# Shaping an antibody interface against a DUF4160 protein

How can antibody loops fit a surface that mixes greasy side chains with polar backbone? Hydrocarbon needs close packing, while buried peptide groups need hydrogen-bond partners. Our target, a DUF4160 domain-containing protein from Bacteriovoracaceae, presents both across strands, loops and a helical face.

Target sequence: MPKLYEYKGLVIFFYSNEHEPIHVHAQYGDTEGKIEIVLLMGQIVGLKYERVTGRKSLNRSKRLQFEKLVKVLADEIVQSWINYFVLHKKIITKKIDLKL

Starting antibody Fv: VH: EVQLQESGPSLVKPSQTLSLTCSVTGDSSTINFWSWIRKFPGNKLEYMGYINNGGSTNYHPSLKSRISITRDTSKNQHYLQLSSVTTEDTATYYCANLTTYYWGEGTLVTVSA VL: DIVLTQSPATLSVTPGDSVSLSCRASQSVSFQLHWYQQKSHESPRLLIKYVLFRDSGIPSRFSGSGSGTDFTLSINSVETEDFGMYFCQQLRGSPVTFGGGTKLEIK

Structure prediction before any mutation:
Amino acid sequence: MPKLYEYKGLVIFFYSNEHEPIHVHAQYGDTEGKIEIVLLMGQIVGLKYERVTGRKSLNRSKRLQFEKLVKVLADEIVQSWINYFVLHKKIITKKIDLKL
Amino acid sequence: EVQLQESGPSLVKPSQTLSLTCSVTGDSSTINFWSWIRKFPGNKLEYMGYINNGGSTNYHPSLKSRISITRDTSKNQHYLQLSSVTTEDTATYYCANLTTYYWGEGTLVTVSA
Amino acid sequence: DIVLTQSPATLSVTPGDSVSLSCRASQSVSFQLHWYQQKSHESPRLLIKYVLFRDSGIPSRFSGSGSGTDFTLSINSVETEDFGMYFCQQLRGSPVTFGGGTKLEIK
């Protein structure tokens, strides 16, 4: 399970066996959520937050942090997705110190 | 279940404006790219354009001078207008969502005198 | 416009055969290529999104491969319900474009 980022107890990661492109997950304790990154015409055109079936949902504060992080980092996350799933490269975890 | 349905006239005269409606029922995503795509005789598919939830449009460059895509959010409908049609605009017209991949059943429009 | 060239134009096969359908792009579309099936008098049905990922409910006999400019849809052991048209679609460039299609027909 490659970890992409750590931020204030959130862990942002991919599942190595993910069936649905392009999804990134966040966990906080025993809670989890996921975001689909929607592409069109070479651009990121949207982010869809979704609950993970069978997992407790992120609380509202952590969901908002997750959505904000993905919005800021979306291009890098898409490149990490390609690197990991298409190019079979390792993911190097980054700690995020950005406030806000 | 999300469903898309095209409606409008099946016969249009040359030089007139082709007007079609796409009616959407069921759950809708917050991120939608409502598009029109047509299939010509001979099975060639052509993207025509979209309107998104924010009202922004994108049009195929070859149609840019003749096409308008609009929407009425209160009716959950979006519309195609294609002006100055010729017999070369004869096609089956589909509405489709480019990012959720739902398609309508299609409606054949014939342009003939 | 990014041109998608599909080959062959027609494949005539017997049920049980395995086939490969080609889609080639005039310039890179990276991984933003989808495959659709369209049977007579039906709307297009999404088979595979982003080159590799079967849509929900699509049988495992369908698979996709490729990247950049060269893409393949494979059907392992064709069934009678599989006959029809197959289109590739790219969403990397503007405008969105489709291939000319491959007709899969019974021999």

All structures and binding effects here are computed estimates that await experimental confirmation. Numbering is sequential along each chain. Residues labelled heavy or light are the antibody's, and each trial is compared with the parent, the best design so far.

## Trial 1: heavy I31V + Y50H, light F53L + V96F

Heavy I31 lies against target V38, G46, L47 and K48, and heavy Y50 against target L40 and M41. Light F53 covers target H19, P21 and W81, while light V96 grazes target M41.

Our calculations indicate that these changes strongly disfavor complex formation. No reliable pose emerges, so contacts cannot explain the loss. The parent stays.

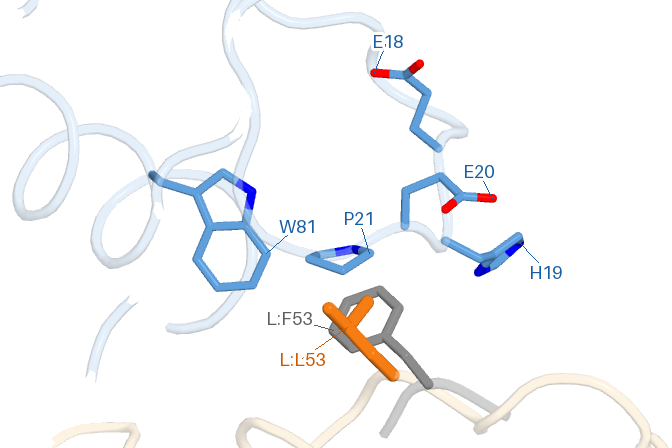
Light F53L near target H19, P21 and W81, with the old side chain gray, the new one orange and target residues blue. The close-ups each come from a single predicted structure, whose polar contacts are dashed; only those that persist from model to model count as bonds in the text.

## Trial 2: heavy F33Y

Heavy F33, in CDR-H1, rests on target strand residues L40 and V45.

Taken on its own, the change appears binding-neutral in the prediction. Tyrosine keeps both contacts, suggesting that the ring does the work and the hydroxyl is simply tolerated. The parent stays.

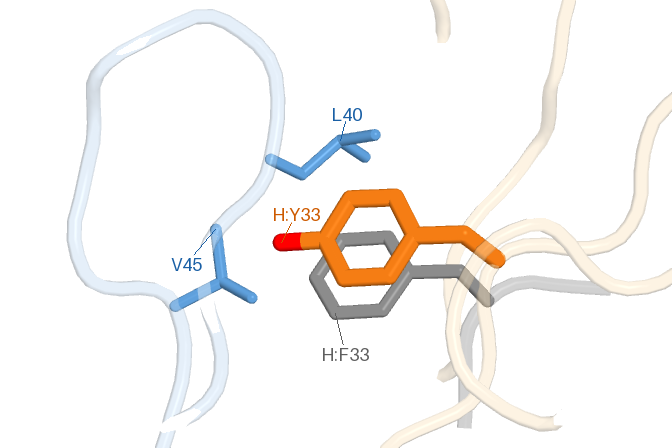
Heavy F33Y beside target L40 and V45.

## Trial 3: heavy N58L, light F31A + R92K

Heavy N58 touches target M41, and light F31 spans target I22, L39 and I82. Light R92 packs against target G42, and their backbones share a hydrogen bond.

With these changes introduced, predicted affinity falls. Heavy L58 keeps its contact and light K92 the backbone bond, but light A31 reaches only target I82 and V86. Heavy L98 also loses target L40. Thinner strand coverage may outweigh new helix contacts nearby. The parent stays.

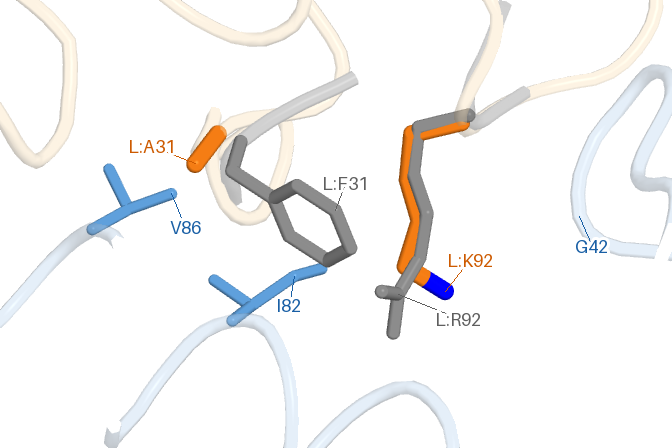
Light F31A + R92K near target G42, I82 and V86, with the old binder laid onto the new pose.

## Trial 4: light F53I

Light F53, in CDR-L2, bridges target loop residues H19 and P21 and helical W81.

Our calculations indicate that isoleucine strongly disfavors association, leaving no dependable pose. A flat ring probably fits these cyclic side chains in a way that a branched aliphatic group cannot. The parent stays.

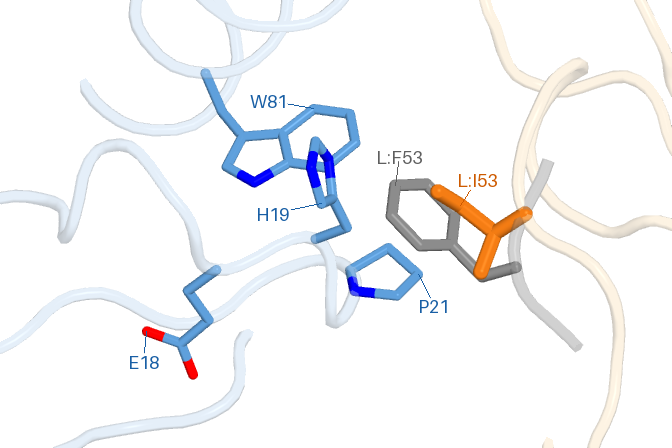
Light F53I near target H19, P21 and W81.

## Trial 5: heavy T99V, light S30N + Q32E + L91M

Heavy T99 touches target V38, light S30 has no lasting partner, and light Q32 meets target L39. Light L91 lies on target L40 and forms a backbone-to-backbone hydrogen bond with target M41.

Taken together, the changes are predicted to favor binding, and this design becomes the parent. Heavy V99 and light M91 preserve the old contacts, while light N30 brushes target I82. Light E32 hydrogen-bonds to the backbone of target G42. That bond may help, as may valine's greasier surface, but neither is isolated here.

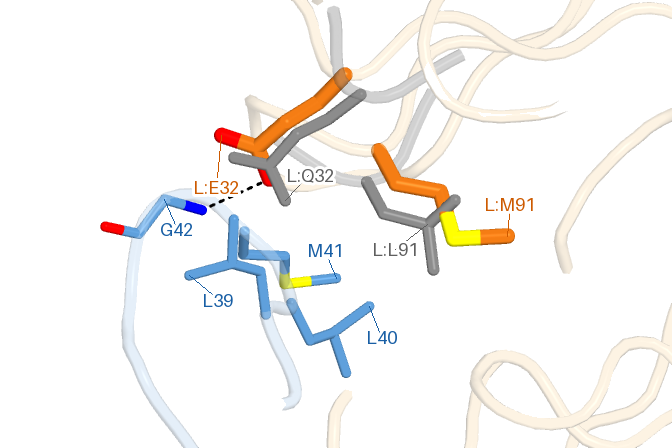
Light L91M + Q32E beside target L39, L40, M41 and G42.

## Trial 6: heavy F33Y, light F31P + R92F

Heavy F33 sits on target L40 and V45, light F31 on target I22, L39, W81 and I82, and light R92 on target G42.

With these changes introduced, modelled affinity rises, and all are carried forward. Heavy Y33 keeps its partners, light P31 loses only target I22, and light F92 restores the backbone bond to target G42. Light E32 gains packing on target L39 and L40 and a bond to target M41's backbone. Proline may shape CDR-L1 to seat the glutamate, though the credit remains shared.

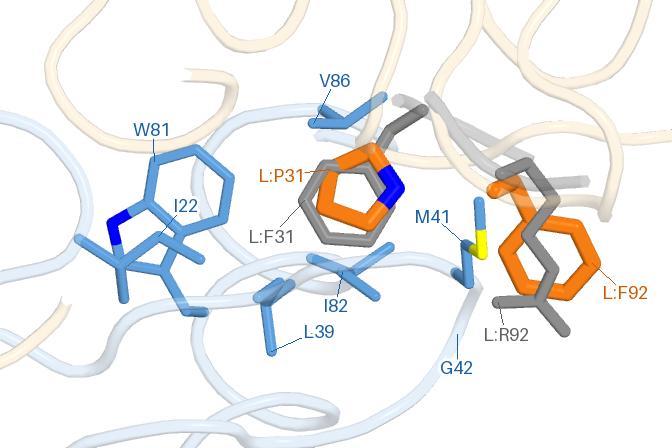
Light F31P + R92F near target L39, G42, W81 and I82.

## Trial 7: heavy Y33T + L98A, light Y50I + F53L

Heavy Y33 and L98 both contact target L40, with the tyrosine also reaching target V45. Light Y50 covers target P21, I22 and L39, and light F53 covers target H19, P21, W81 and F85.

Our calculations indicate that this set strongly disfavors complex formation, with no trustworthy pose. Every replacement is smaller, so lost packing is a plausible cause. The parent stays.

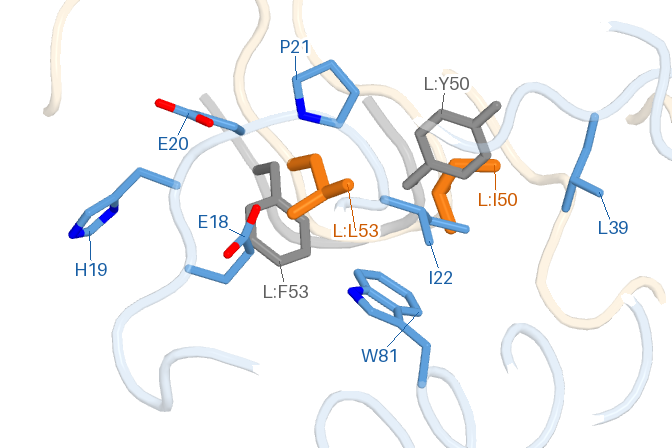
Light F53L + Y50I near target H19, P21, I22, L39 and W81.

## Trial 8: light E32I

Light E32, in CDR-L1, lies against target L39 and L40 and hydrogen-bonds to the backbone of target L40, M41 and G42.

Taken on its own, isoleucine is predicted to weaken binding. It retains only the contact with target L39. A carboxylate can accept hydrogen bonds from backbone NH groups and hydrocarbon cannot, which likely explains the cost despite the greasy surroundings. The parent stays.

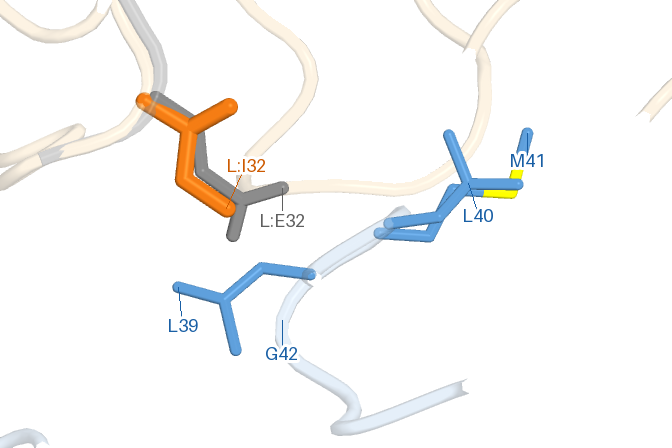
Light E32I beside target L39, L40, M41 and G42.

## Trial 9: heavy L98A, light F53Y + F92L

Heavy L98 touches target L40, light F53 covers target H19, P21, W81 and F85, and light F92 packs against and bonds to target G42.

With these changes introduced, predicted affinity drops sharply and no credible pose remains. Tyrosine's hydroxyl might fit poorly, but either smaller side chain could equally be responsible. The parent stays.

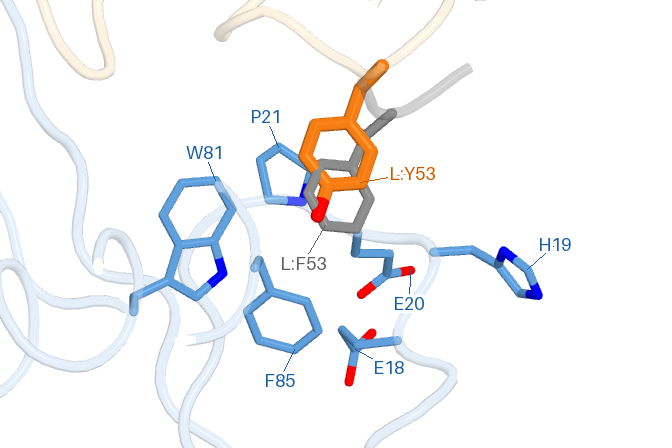
Light F53Y near target H19, P21, W81 and F85.

## Trial 10: light V51I

Light V51, in CDR-L2, makes no persistent contact with the target.

Our calculations indicate that isoleucine favors complex formation, and this design becomes the parent. Light I51 reaches target V86 on the helix. The extra carbon probably extends the hydrophobic interface while preserving valine's branching near the backbone.

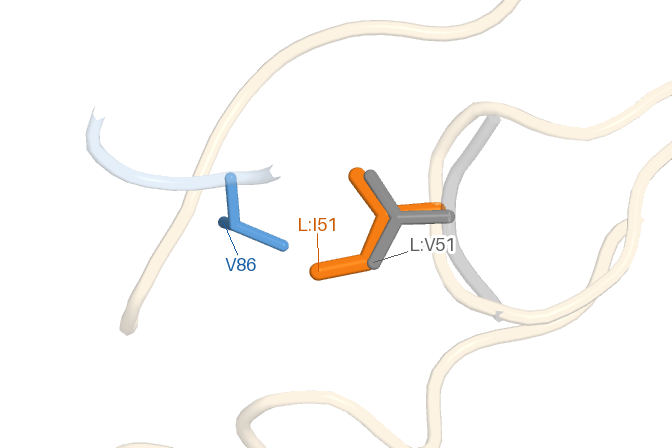
Light V51I beside target V86.

## Trial 11: heavy S29R + Y33H, light F53L

Heavy S29 skims target K48, heavy Y33 rests on target L40 and V45, and light F53 meets target H19, P21, W81 and F85.

Taken together, the changes are predicted to impair binding severely. Heavy R29 finds no stable partner, and heavy H33 keeps its contacts. Light L53 loses target H19 and F85, and light Y50 loses target P21. Light L52 gains helix contacts, but these apparently cannot compensate. The parent stays.

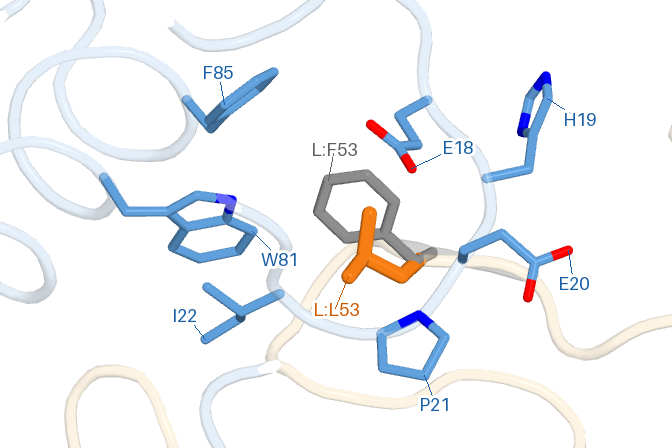
Light F53L near target H19, P21, W81 and F85.

## Trial 12: heavy I31V

Heavy I31, in CDR-H1, lies along target strand residues G46 and K48.

With valine introduced, computed affinity holds about steady. Heavy V31 keeps both contacts and adds target V45, suggesting that either branched side chain suits this stretch. The parent stays.

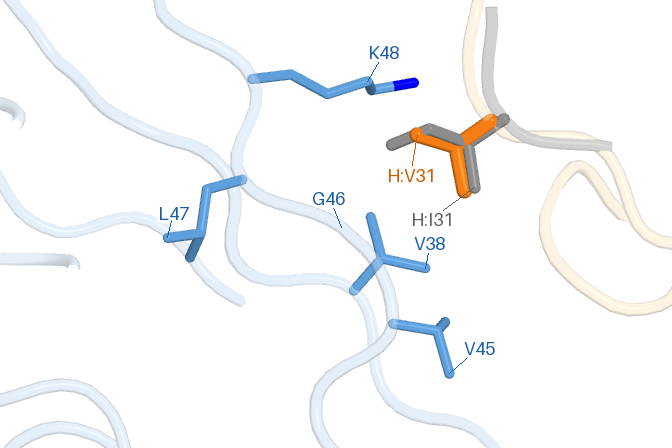
Heavy I31V beside target V45, G46 and K48.

## Trial 13: heavy N58L, light Y50F + I51A

Heavy N58 touches target M41, light Y50 covers target P21, I22, L39 and W81, and light I51 meets target V86.

Our calculations indicate that this combination strongly disfavors association. Heavy L58 keeps its partner, but light F50 loses target L39 and light A51 loses target V86. Light E32 also gives up its bonds to target L40 and M41. The damage may therefore spread beyond the changed residues. The parent stays.

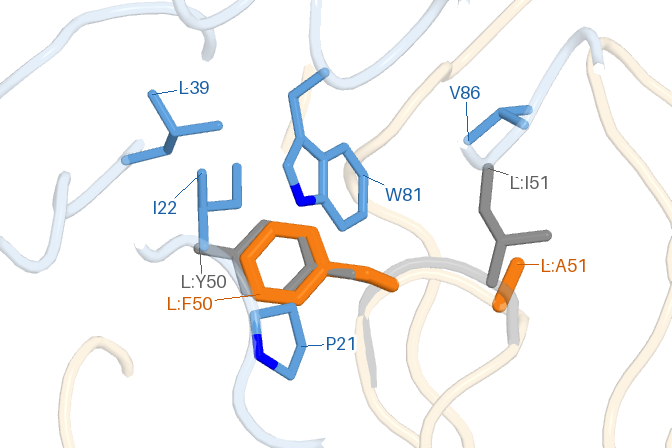
Light Y50F + I51A near target P21, I22, L39, W81 and V86.

## Trial 14: light P31V + F53I + F92W

Light P31 nestles against target L39, W81 and I82. Light F53 covers target H19, P21, W81 and F85, and light F92 engages target G42.

Taken together, the changes appear to disfavor binding heavily in the model. Light W92 preserves its interactions, but light V31 retains only target I82, and light I53 loses target P21 and F85. This fits the cost of light F53I alone, although valine may contribute. The parent stays.

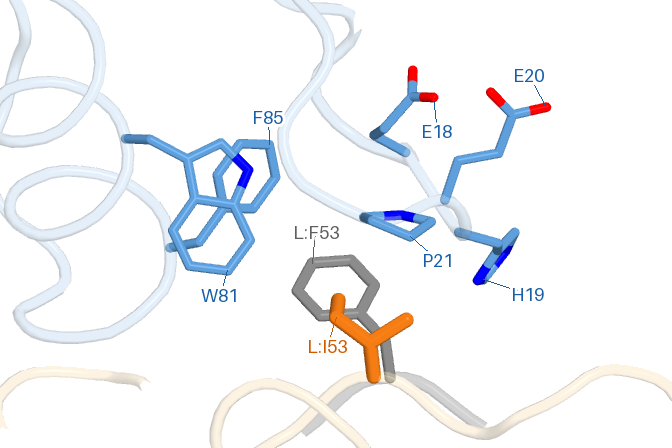
Light F53I near target H19, P21, W81 and F85.

## Trial 15: heavy G54S, light L52I + F92W + G93A

Heavy G54 has no steady partner. Light L52 grazes target F85 and V86, light F92 engages target G42, and light G93 brushes target M41.

With these changes introduced, predicted affinity falls. Light I52 packs against target F85, and the other replacements leave their contacts unchanged. However, light E32 loses its bonds to target L40 and M41, perhaps because a bulkier CDR-L3 shifts the fit. The parent stays.

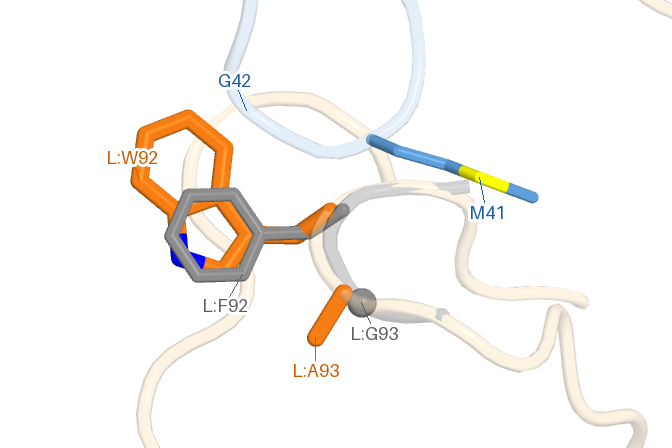
Light F92W + G93A beside target M41 and G42.

## The resulting design

The best design comes from trial 10 and carries heavy F33Y + T99V and light S30N + F31P + Q32E + V51I + L91M + R92F. It is predicted to bind far better than the start, with a confidently modelled interface.

Final sequence: VH: EVQLQESGPSLVKPSQTLSLTCSVTGDSSTINYWSWIRKFPGNKLEYMGYINNGGSTNYHPSLKSRISITRDTSKNQHYLQLSSVTTEDTATYYCANLVTYYWGEGTLVTVSA VL: DIVLTQSPATLSVTPGDSVSLSCRASQSVNPELHWYQQKSHESPRLLIKYILFRDSGIPSRFSGSGSGTDFTLSINSVETEDFGMYFCQQMFGSPVTFGGGTKLEIK

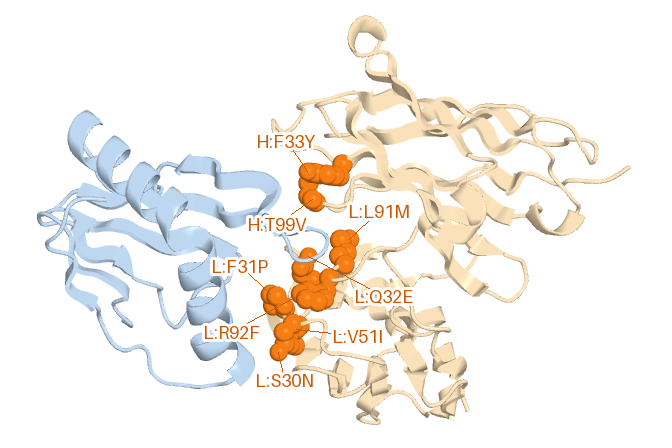
The final complex, with the target pale blue, the binder pale orange and side chains that differ from the start as orange spheres.

## What this target wants

The predictions favor hydrophobic packing around a polar anchor. Single changes give the firmest evidence: phenylalanine at light 53 over target H19, P21 and W81, glutamate at light 32 against the backbone of target L40 through G42, and isoleucine at light 51 reaching target V86.

Support for light P31, Y50, M91 and F92 and heavy L98 and V99 comes only from combinations. These cover the target's strands, loops and helix, with light 91 and 92 adding backbone hydrogen bonds. Heavy 33 accepts phenylalanine or tyrosine, and heavy 31 isoleucine or valine.

The predictions argue against an aliphatic residue at light 53, a hydrocarbon replacement for light E32, and changes that pull this glutamate away from the target's backbone.